# Side-chain replacements in a minibinder against UPF0235 protein TRIP_B170079

The target was UPF0235 protein TRIP_B170079 from *Desulfatiglans*.

Target sequence: MKRSEATPSTILRIKVIPRSSCNQLAGVEGGLLKIKLTAPPVDGKANKALCHFLADLFGKPQTAVTILNGEKGRLKTIRIAEMTSEKADRMIRESMEATR

Starting binder: SNKEKEERKKRILKIAAKIEKVIAEAQKVIDELIRRGKISQEDLQIFAAFKGEFAEASKGPDEWDEDDEDDHEGLLKALRKLLRHLRRLAQ

The predicted pose of the binder on its target:
């Protein structure tokens, strides 16, 4: 397909659970991805850790992951480039099943 | 302390009221853009995500803490930015 076609991206809602023992996908409720992070959410390191975790989860480079909102606080809106919402949902579900 | 929690709750409620107003204004502009066929799917997804974030941030007001205040402040700023973008599209 050529350059006139828009490559889809998906918008994710994230809730960070800070000061956890490890970084992991903790669950999904009502379209909200709950992610445990060892770092508090107010440090630039915590946001970098989140983006790295999401990139690994979706098999994407970190440059495909953009924080649209939530530099501070627990709630974040994230864009994943070149990813359909349907594929993202499937990959999330598979990740949660793999850790059961 | 209870006094600190009550003062924080009051501050967050003021921010939440502003968020509600911006959401209502953004919805009006989005409705206009839909009628004109000028709205992008990504903008619709972002707006829906921000509304969902507001619903989540609004839970448990008796247990609101510093992170909840940060969530509300960030969301208000993000919604205002989105509203400016939408208004520019509507010009």
């Amino acid at each position: 397909m050529k350059r006139s076609e828009a490559t889809p991206s998906t918008i994710l809602r994230i809730k960070v659970i800070p000061r956890s023992s490890c970084n992991q996908l903790a669950g999904v409720e009502g379209g909200l991805l709950k992610i445990k992070l060892t770092a508090p959410p107010v440090d630039g390191k915590a946001n970098k850790a989140l983006c790295h975790f999401l990139a690994d989860l979706f098999g994407k480079p970190q440059t495909a992951v953009t924080i649209l909102n939530g530099e501070k606080g627990r709630l974040k809106t994230i864009r994943i480039a070149e990813m359909t919402s349907e594929k993202a949902d499937r990959m999330i579900r598979e990740s949660m099943e793999a850790t059961r | 302390s209870n006094k600190e929690k009550e003062e924080r709750k009051k501050r967050i409620l003021k921010i939440a009221a502003k968020i509600e107003k911006v959401i209502a204004e953004a919805q009006k502009v989005i409705d206009e853009l839909i009628r004109r066929g000028k709205i992008s799917q990504e903008d619709l997804q972002i707006f829906a995500a921000f509304k969902g974030e507001f619903a989540e941030a609004s839970k448990g007001p008796d247990e609101w803490d510093e992170d909840d205040e940060d969530d509300h402040e960030g969301l208000l700023k993000a919604l205002r930015k989105l509203l400016r973008h939408l208004r520019r599209l509507a010009q």

Every structure and binding outcome described here was computed, not measured.

## 1. I46L

Ile46, in binder helix 2, packed against target Ile11 and Leu68. The predicted effect of I46L was reduced target engagement relative to the parent, the starting design. Leucine reached only Ile11. The two side chains are equally large, so shape probably mattered, particularly isoleucine's branch near the backbone.

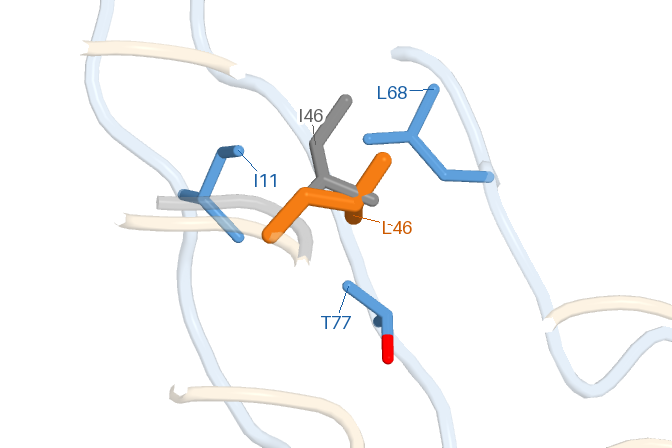
I46L beside target Ile11, Leu68 and Thr77, with the old side chain gray, the new one orange and target residues blue. Throughout, dashed lines are the polar contacts of just the one model drawn; the text goes by what most predictions agree on, which may be fewer bonds.

## 2. D71R and L75T

In binder helix 3, Asp71 touched target Gly73 and Leu75 and hydrogen-bonded to the backbone of target Arg74 and Leu75. The binder's own Leu75 only grazed target Asn69. Computed binding was far weaker, and no reliable complex emerged. Arginine plausibly clashed with this positively charged region, although neither replacement was isolated.

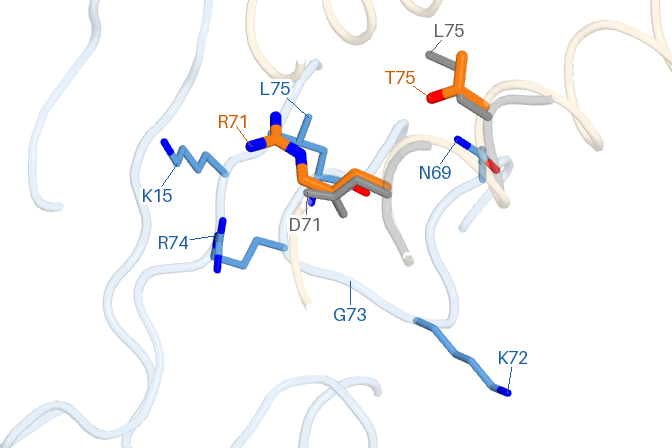
D71R and L75T, overlaid on the parent's pose, near target Asn69, Lys72, Arg74 and Leu75.

## 3. E56M

Glu56, in binder helix 2, formed a salt bridge with target Lys15 and lay against target Leu32 and Leu75. Once E56M was introduced, the modelled interaction weakened sharply. Methionine kept only Leu32, and binder Asp65, Asp70 and Asp71 also lost contacts. The missing negative charge had probably helped anchor this end of the binder.

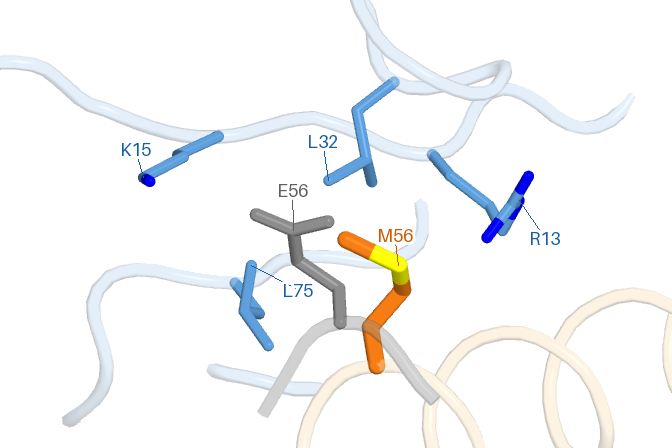
E56M with target Arg13, Lys15, Leu32 and Leu75.

## 4. Q45F and D71I

Gln45, in binder helix 2, rested on target Ile11, while binder Asp71 held the backbone of target Arg74 and Leu75. Predicted engagement fell far below the parent's, and the mutant could not be placed with confidence. Isoleucine's side chain cannot accept hydrogen bonds, a likely cost, though Phe45 may have contributed.

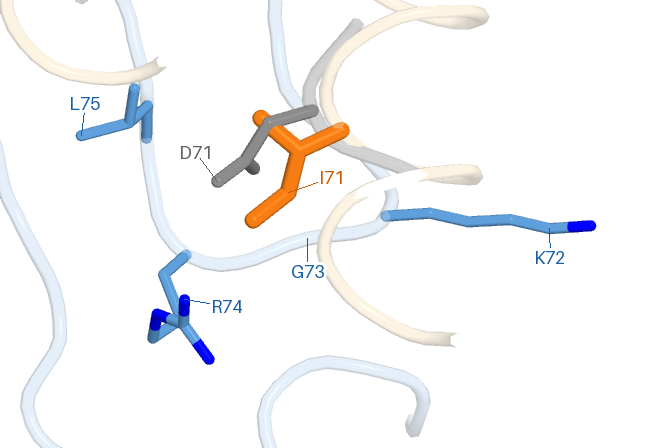
D71I, overlaid on the parent's pose, near target Lys72, Gly73, Arg74 and Leu75.

## 5. E56D

This replacement shortened binder Glu56, the partner of target Lys15, Leu32 and Leu75, while keeping its charge. Computed binding was weaker. Aspartate paired with target Arg13 instead of Lys15 and kept Leu75 but lost Leu32. The position apparently needed glutamate's reach as well as its charge.

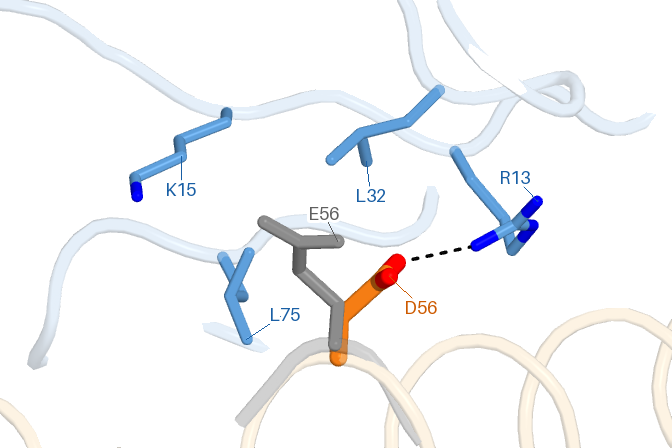
E56D with target Arg13, Lys15, Leu32 and Leu75.

## 6. D70Y

Asp70, in binder helix 3, lay against target Lys72. With D70Y, the modelled interaction strengthened, and this mutant became the parent. Tyrosine packed on target Leu75, probably burying more nonpolar surface. Binder Gln45 gained hydrogen bonds to target Ser85 and the Ile11 backbone, and binder Phe50 reached target Leu68. Binder Asp67 let go of target Arg74, and binder Asp71 of target Gly73.

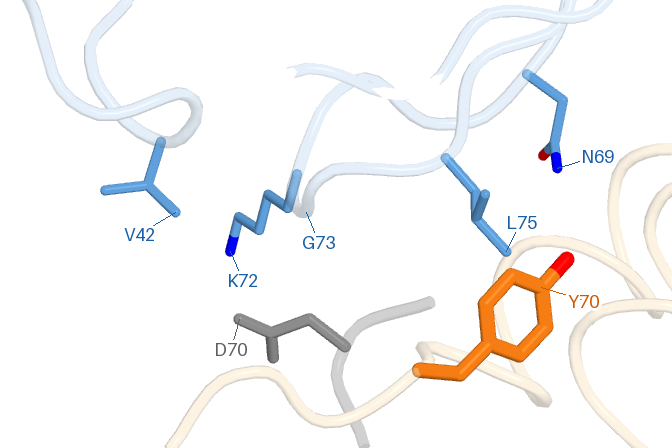
D70Y with target Val42, Lys72, Gly73 and Leu75.

## 7. E53N

Glu53, in binder helix 2, hydrogen-bonded to target Asn69 and Thr77 and touched target Leu75. Predicted engagement was comparable to the parent's, and E53N was not kept. Asparagine bonded to target Arg13, Thr77 and the Lys76 backbone, while binder Phe50 lost target Leu68. One polar network seemingly substituted for another.

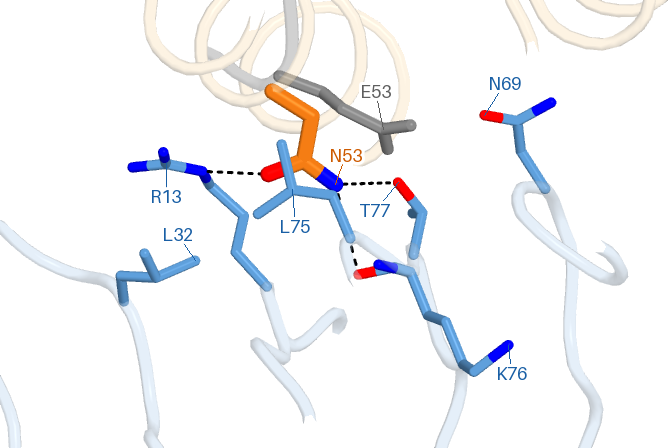
E53N with target Arg13, Asn69, Lys76 and Thr77.

## 8. D68G and L75I

In binder helix 3, Asp68 formed a salt bridge with target Arg74, and Leu75 brushed target Asn69. Computed binding was much weaker, with no dependable binding mode. Glycine and isoleucine both favor helices less than the residues they replaced, so helix 3 may have suffered, but their effects could not be separated.

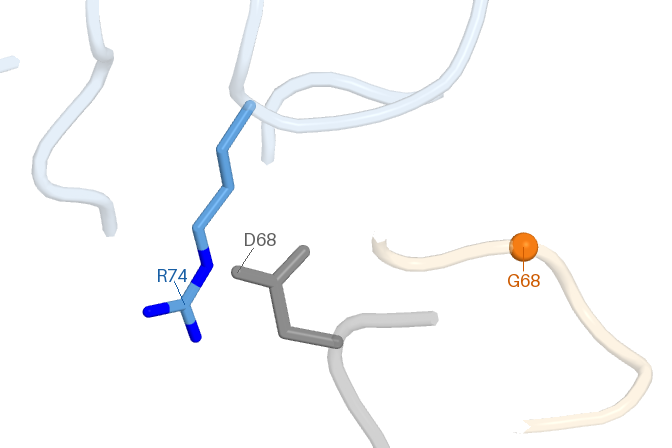
D68G, overlaid on the parent's pose, near target Arg74.

## 9. D67A and G74S

In binder helix 3, Asp67 had no lasting target contact, and Gly74 just reached target Asn69. With both replacements, the modelled interaction weakened. Ala67 met target Arg74, and Ser74 hydrogen-bonded to Asn69. However, binder Tyr70 moved from target Leu75 to Lys72, and binder Phe50 lost target Leu68. These exchanges did not clearly explain the decline.

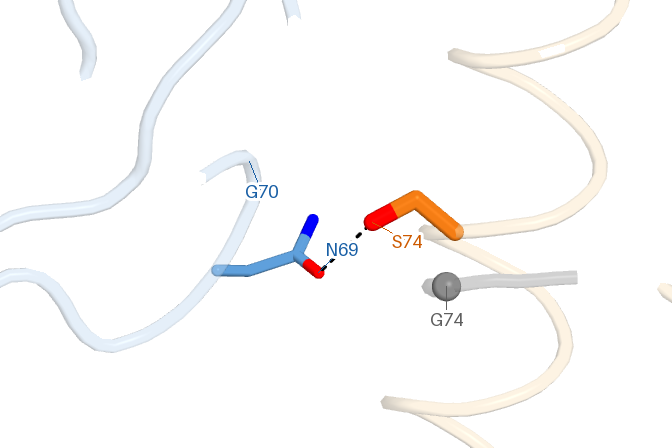
G74S with target Asn69 and Gly70.

## 10. Q45F

Binder Gln45 now packed on target Ile11 and hydrogen-bonded to its backbone and to target Ser85. Q45F alone reduced predicted engagement. Phenylalanine kept the packing but could form neither bond and gained nothing in return, which probably explained the loss.

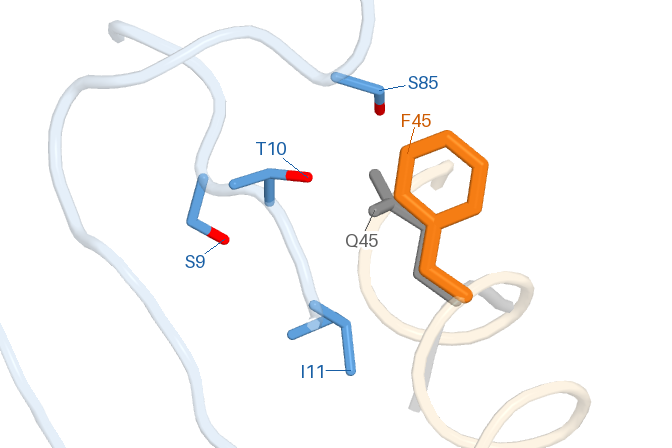
Q45F with target Ser9, Ile11 and Ser85.

## 11. E53N and G74S

Binder Glu53 bonded to target Asn69 and Thr77, and binder Gly74 sat at the edge of Asn69. Computed binding was tighter, and the double mutant became the parent. Asn53 again engaged target Arg13, Thr77 and the Lys76 backbone, while Ser74 bonded to Asn69 through both side chain and backbone. Binder Phe50 lost target Leu68, and binder Ala78 lost Asn69.

Because E53N alone had been neutral, serine evidently helped in this setting, perhaps by taking over the partner that Glu53 released.

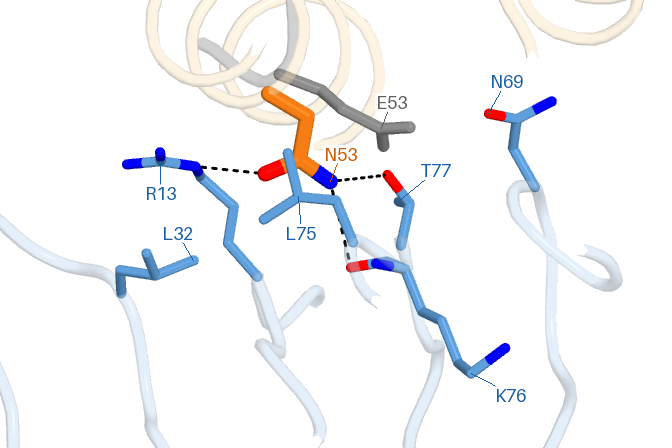
E53N with target Arg13, Asn69, Lys76 and Thr77.

## 12. A49H and G52Q

In binder helix 2, Ala49 packed against target Arg13, and the Gly52 backbone hydrogen-bonded to it. Once both were enlarged, the modelled interaction weakened greatly. Both new residues contacted Arg13, and His49 also bonded to the target Ile11 backbone. Binder Gln45 lost its hold on Ile11 and target Ser85, despite added contacts in helix 3. Crowding by histidine was a plausible but unisolated cause.

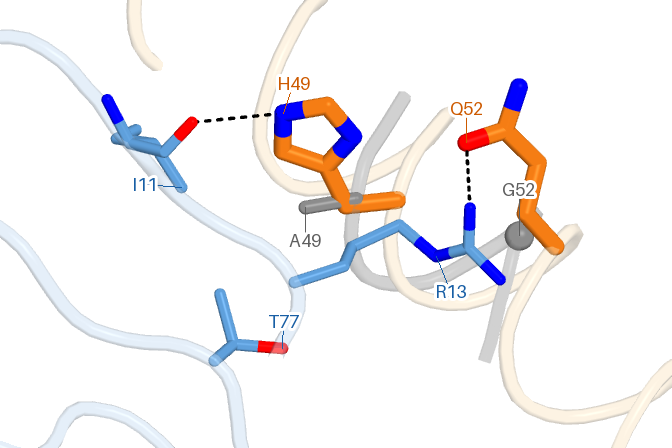
A49H and G52Q with target Ile11, Arg13 and Thr77.

## 13. D68H

Binder Asp68 lay against target Arg74 and formed a salt bridge with it. Predicted engagement with D68H matched the parent's, and the parent stayed. Histidine merely skimmed target Pro41 and Gly73, suggesting that the salt bridge was dispensable here.

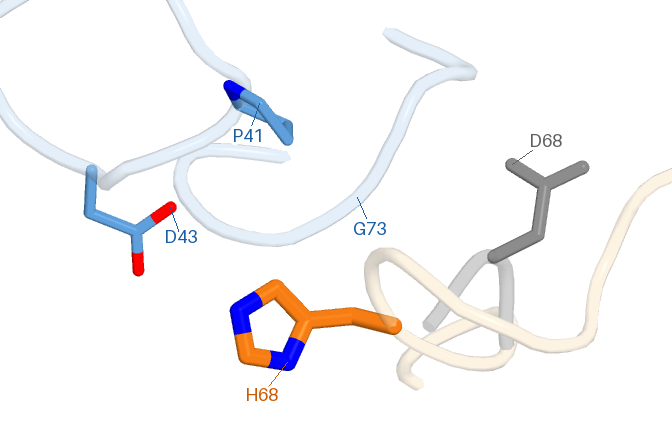
D68H near target Pro41, Asp43 and Gly73, with the parent overlaid on the mutant's pose.

## 14. A49M and S74G

Binder Ala49 sat against target Arg13, and binder Ser74 hydrogen-bonded to target Asn69. Computed binding was far weaker, and no trustworthy arrangement appeared. Reverting Ser74 removed a hydrogen-bonding side chain, but the design with Asn53 and Gly74 had held up in mutant 7. Methionine's bulk was therefore the likelier cause of so large a drop.

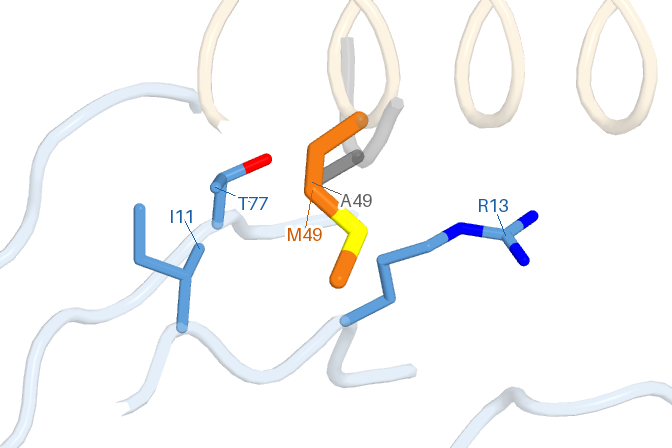
A49M with target Ile11, Arg13 and Thr77.

## 15. G52Q

Binder Gly52 contacted target Arg13 through its backbone. With G52Q alone, the modelled interaction persisted about unaltered, and the replacement was not kept. Glutamine bonded to and packed on Arg13. New binder contacts with target Lys72 and Arg74 apparently offset the loss of binder Gln45's hydrogen bonds. This tolerance implicated His49 in mutant 12.

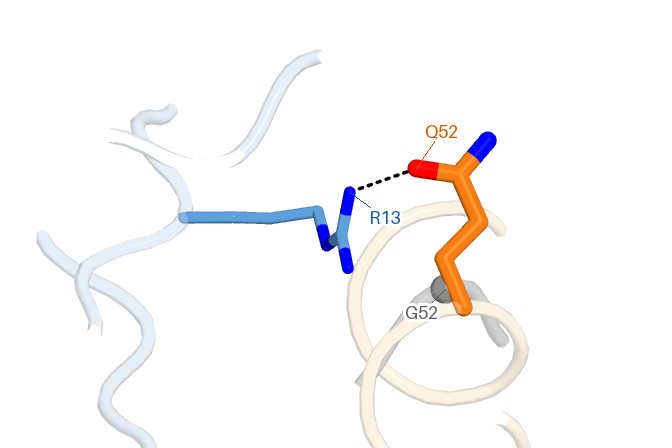
G52Q with target Arg13.

## 16. I46V

Binder Ile46 still packed against target Ile11 and Leu68. Predicted engagement with I46V was similar to the parent's, so isoleucine stayed. Like leucine in mutant 1, valine touched only Ile11, yet it carried no penalty. The β-branched shape shared by valine and isoleucine may have mattered more than reaching Leu68.

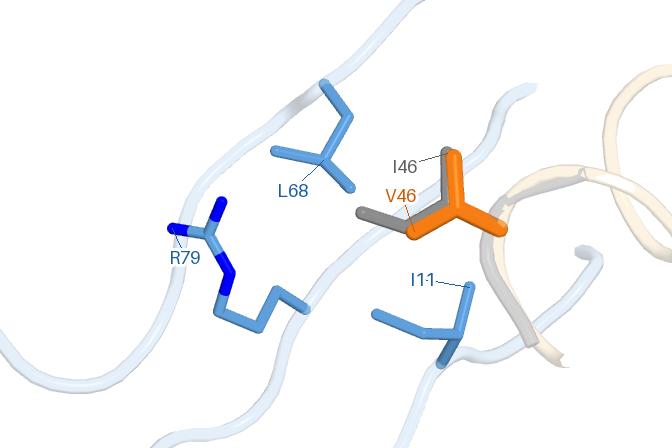
I46V with target Ile11, Leu68 and Arg79.

## 17. D67A

Binder Asp67 still lacked a persistent target partner. Computed binding with D67A was tighter, and this mutant became the parent. Alanine only grazed target Arg74, but binder Asp65 regained its salt bridge there. Binder Tyr70 left target Leu75 to pack on target Lys72 and bond to its backbone, while binder Ser74 lost its backbone bond to target Asn69.

The benefit was probably indirect, perhaps from steadying an acid-rich stretch of helix. It also seemed to depend on context, since mutant 9, which differed only in having Glu53, had declined.

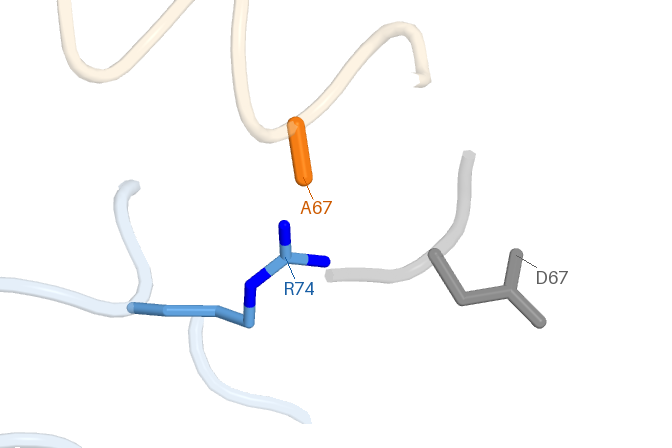
D67A near target Arg74, with the parent overlaid on the mutant's pose.

## 18. E42Y and D68Y

Glu42, in binder helix 2, hydrogen-bonded to target Ser9 and formed a salt bridge with target Arg79. Binder Asp68 paired with target Arg74. With both tyrosines introduced, the modelled interaction weakened, and the parent stayed. Tyr42 touched target Ile11 and hydrogen-bonded to Arg79, Tyr68 scarcely met Arg74, and binder Ser74 lost target Asn69. Since D68H had been tolerated, losing Glu42 may have cost more, but neither tyrosine was tested alone.

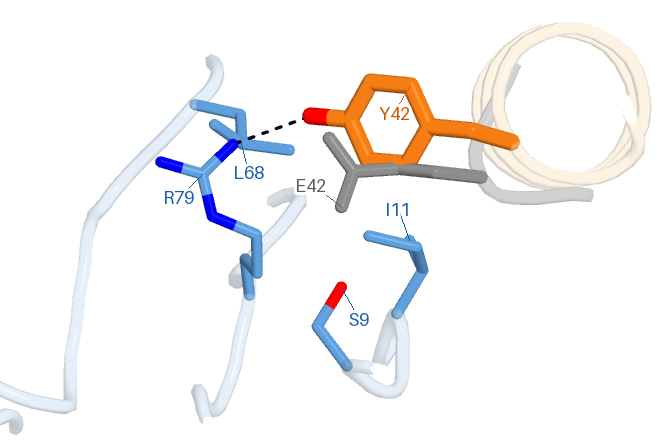
E42Y with target Ser9, Ile11, Leu68 and Arg79.

## The best design and the target's preferences

Mutant 17, carrying E53N, D67A, D70Y and G74S, was best overall. It was predicted to bind far better than the starting design, with a confidently modelled interface.

Final binder: SNKEKEERKKRILKIAAKIEKVIAEAQKVIDELIRRGKISQEDLQIFAAFKGNFAEASKGPDEWDEADEYDHESLLKALRKLLRHLRRLAQ

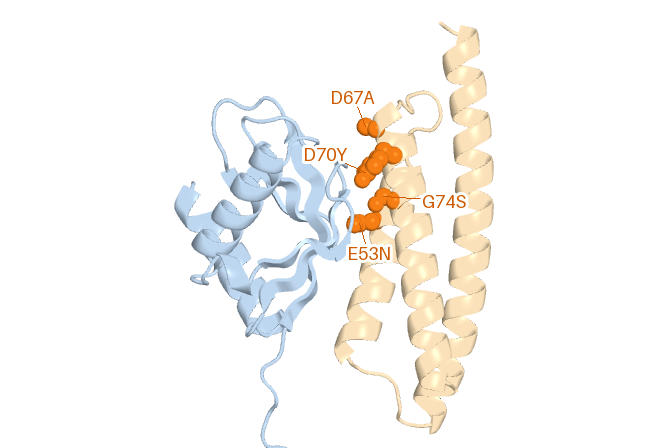
The final complex, with the target pale blue, the binder pale orange and side chains that differ from the start as orange spheres.

Along binder helix 2, which lay on the target's strands, the predictions favored a β-branched hydrophobic residue at 46 against target Ile11, and a small one at 49 against target Arg13. They favored binder Gln45 over phenylalanine, and glutamate at 56, long and charged enough to pair with target Lys15. Binder Glu42, paired with target Arg79, also appeared worth keeping. Binder Phe50 packed on target Asn69 and Thr77 but was never varied.

In helix 3, facing the target's loop, the predictions favored alanine at 67, tyrosine at 70, and serine at 74 to bond to target Asn69, provided binder Asn53 accompanied it. Binder Asp71 held the loop's backbone, and both mutants that replaced it fared very poorly, although each carried a second replacement. Binder positions 52 and 68 allowed some variation.

The changes to avoid, by these predictions, were leucine at 46, bulk at 49, a shorter or uncharged residue at 56 and, less certainly, a positive or hydrophobic residue at 71.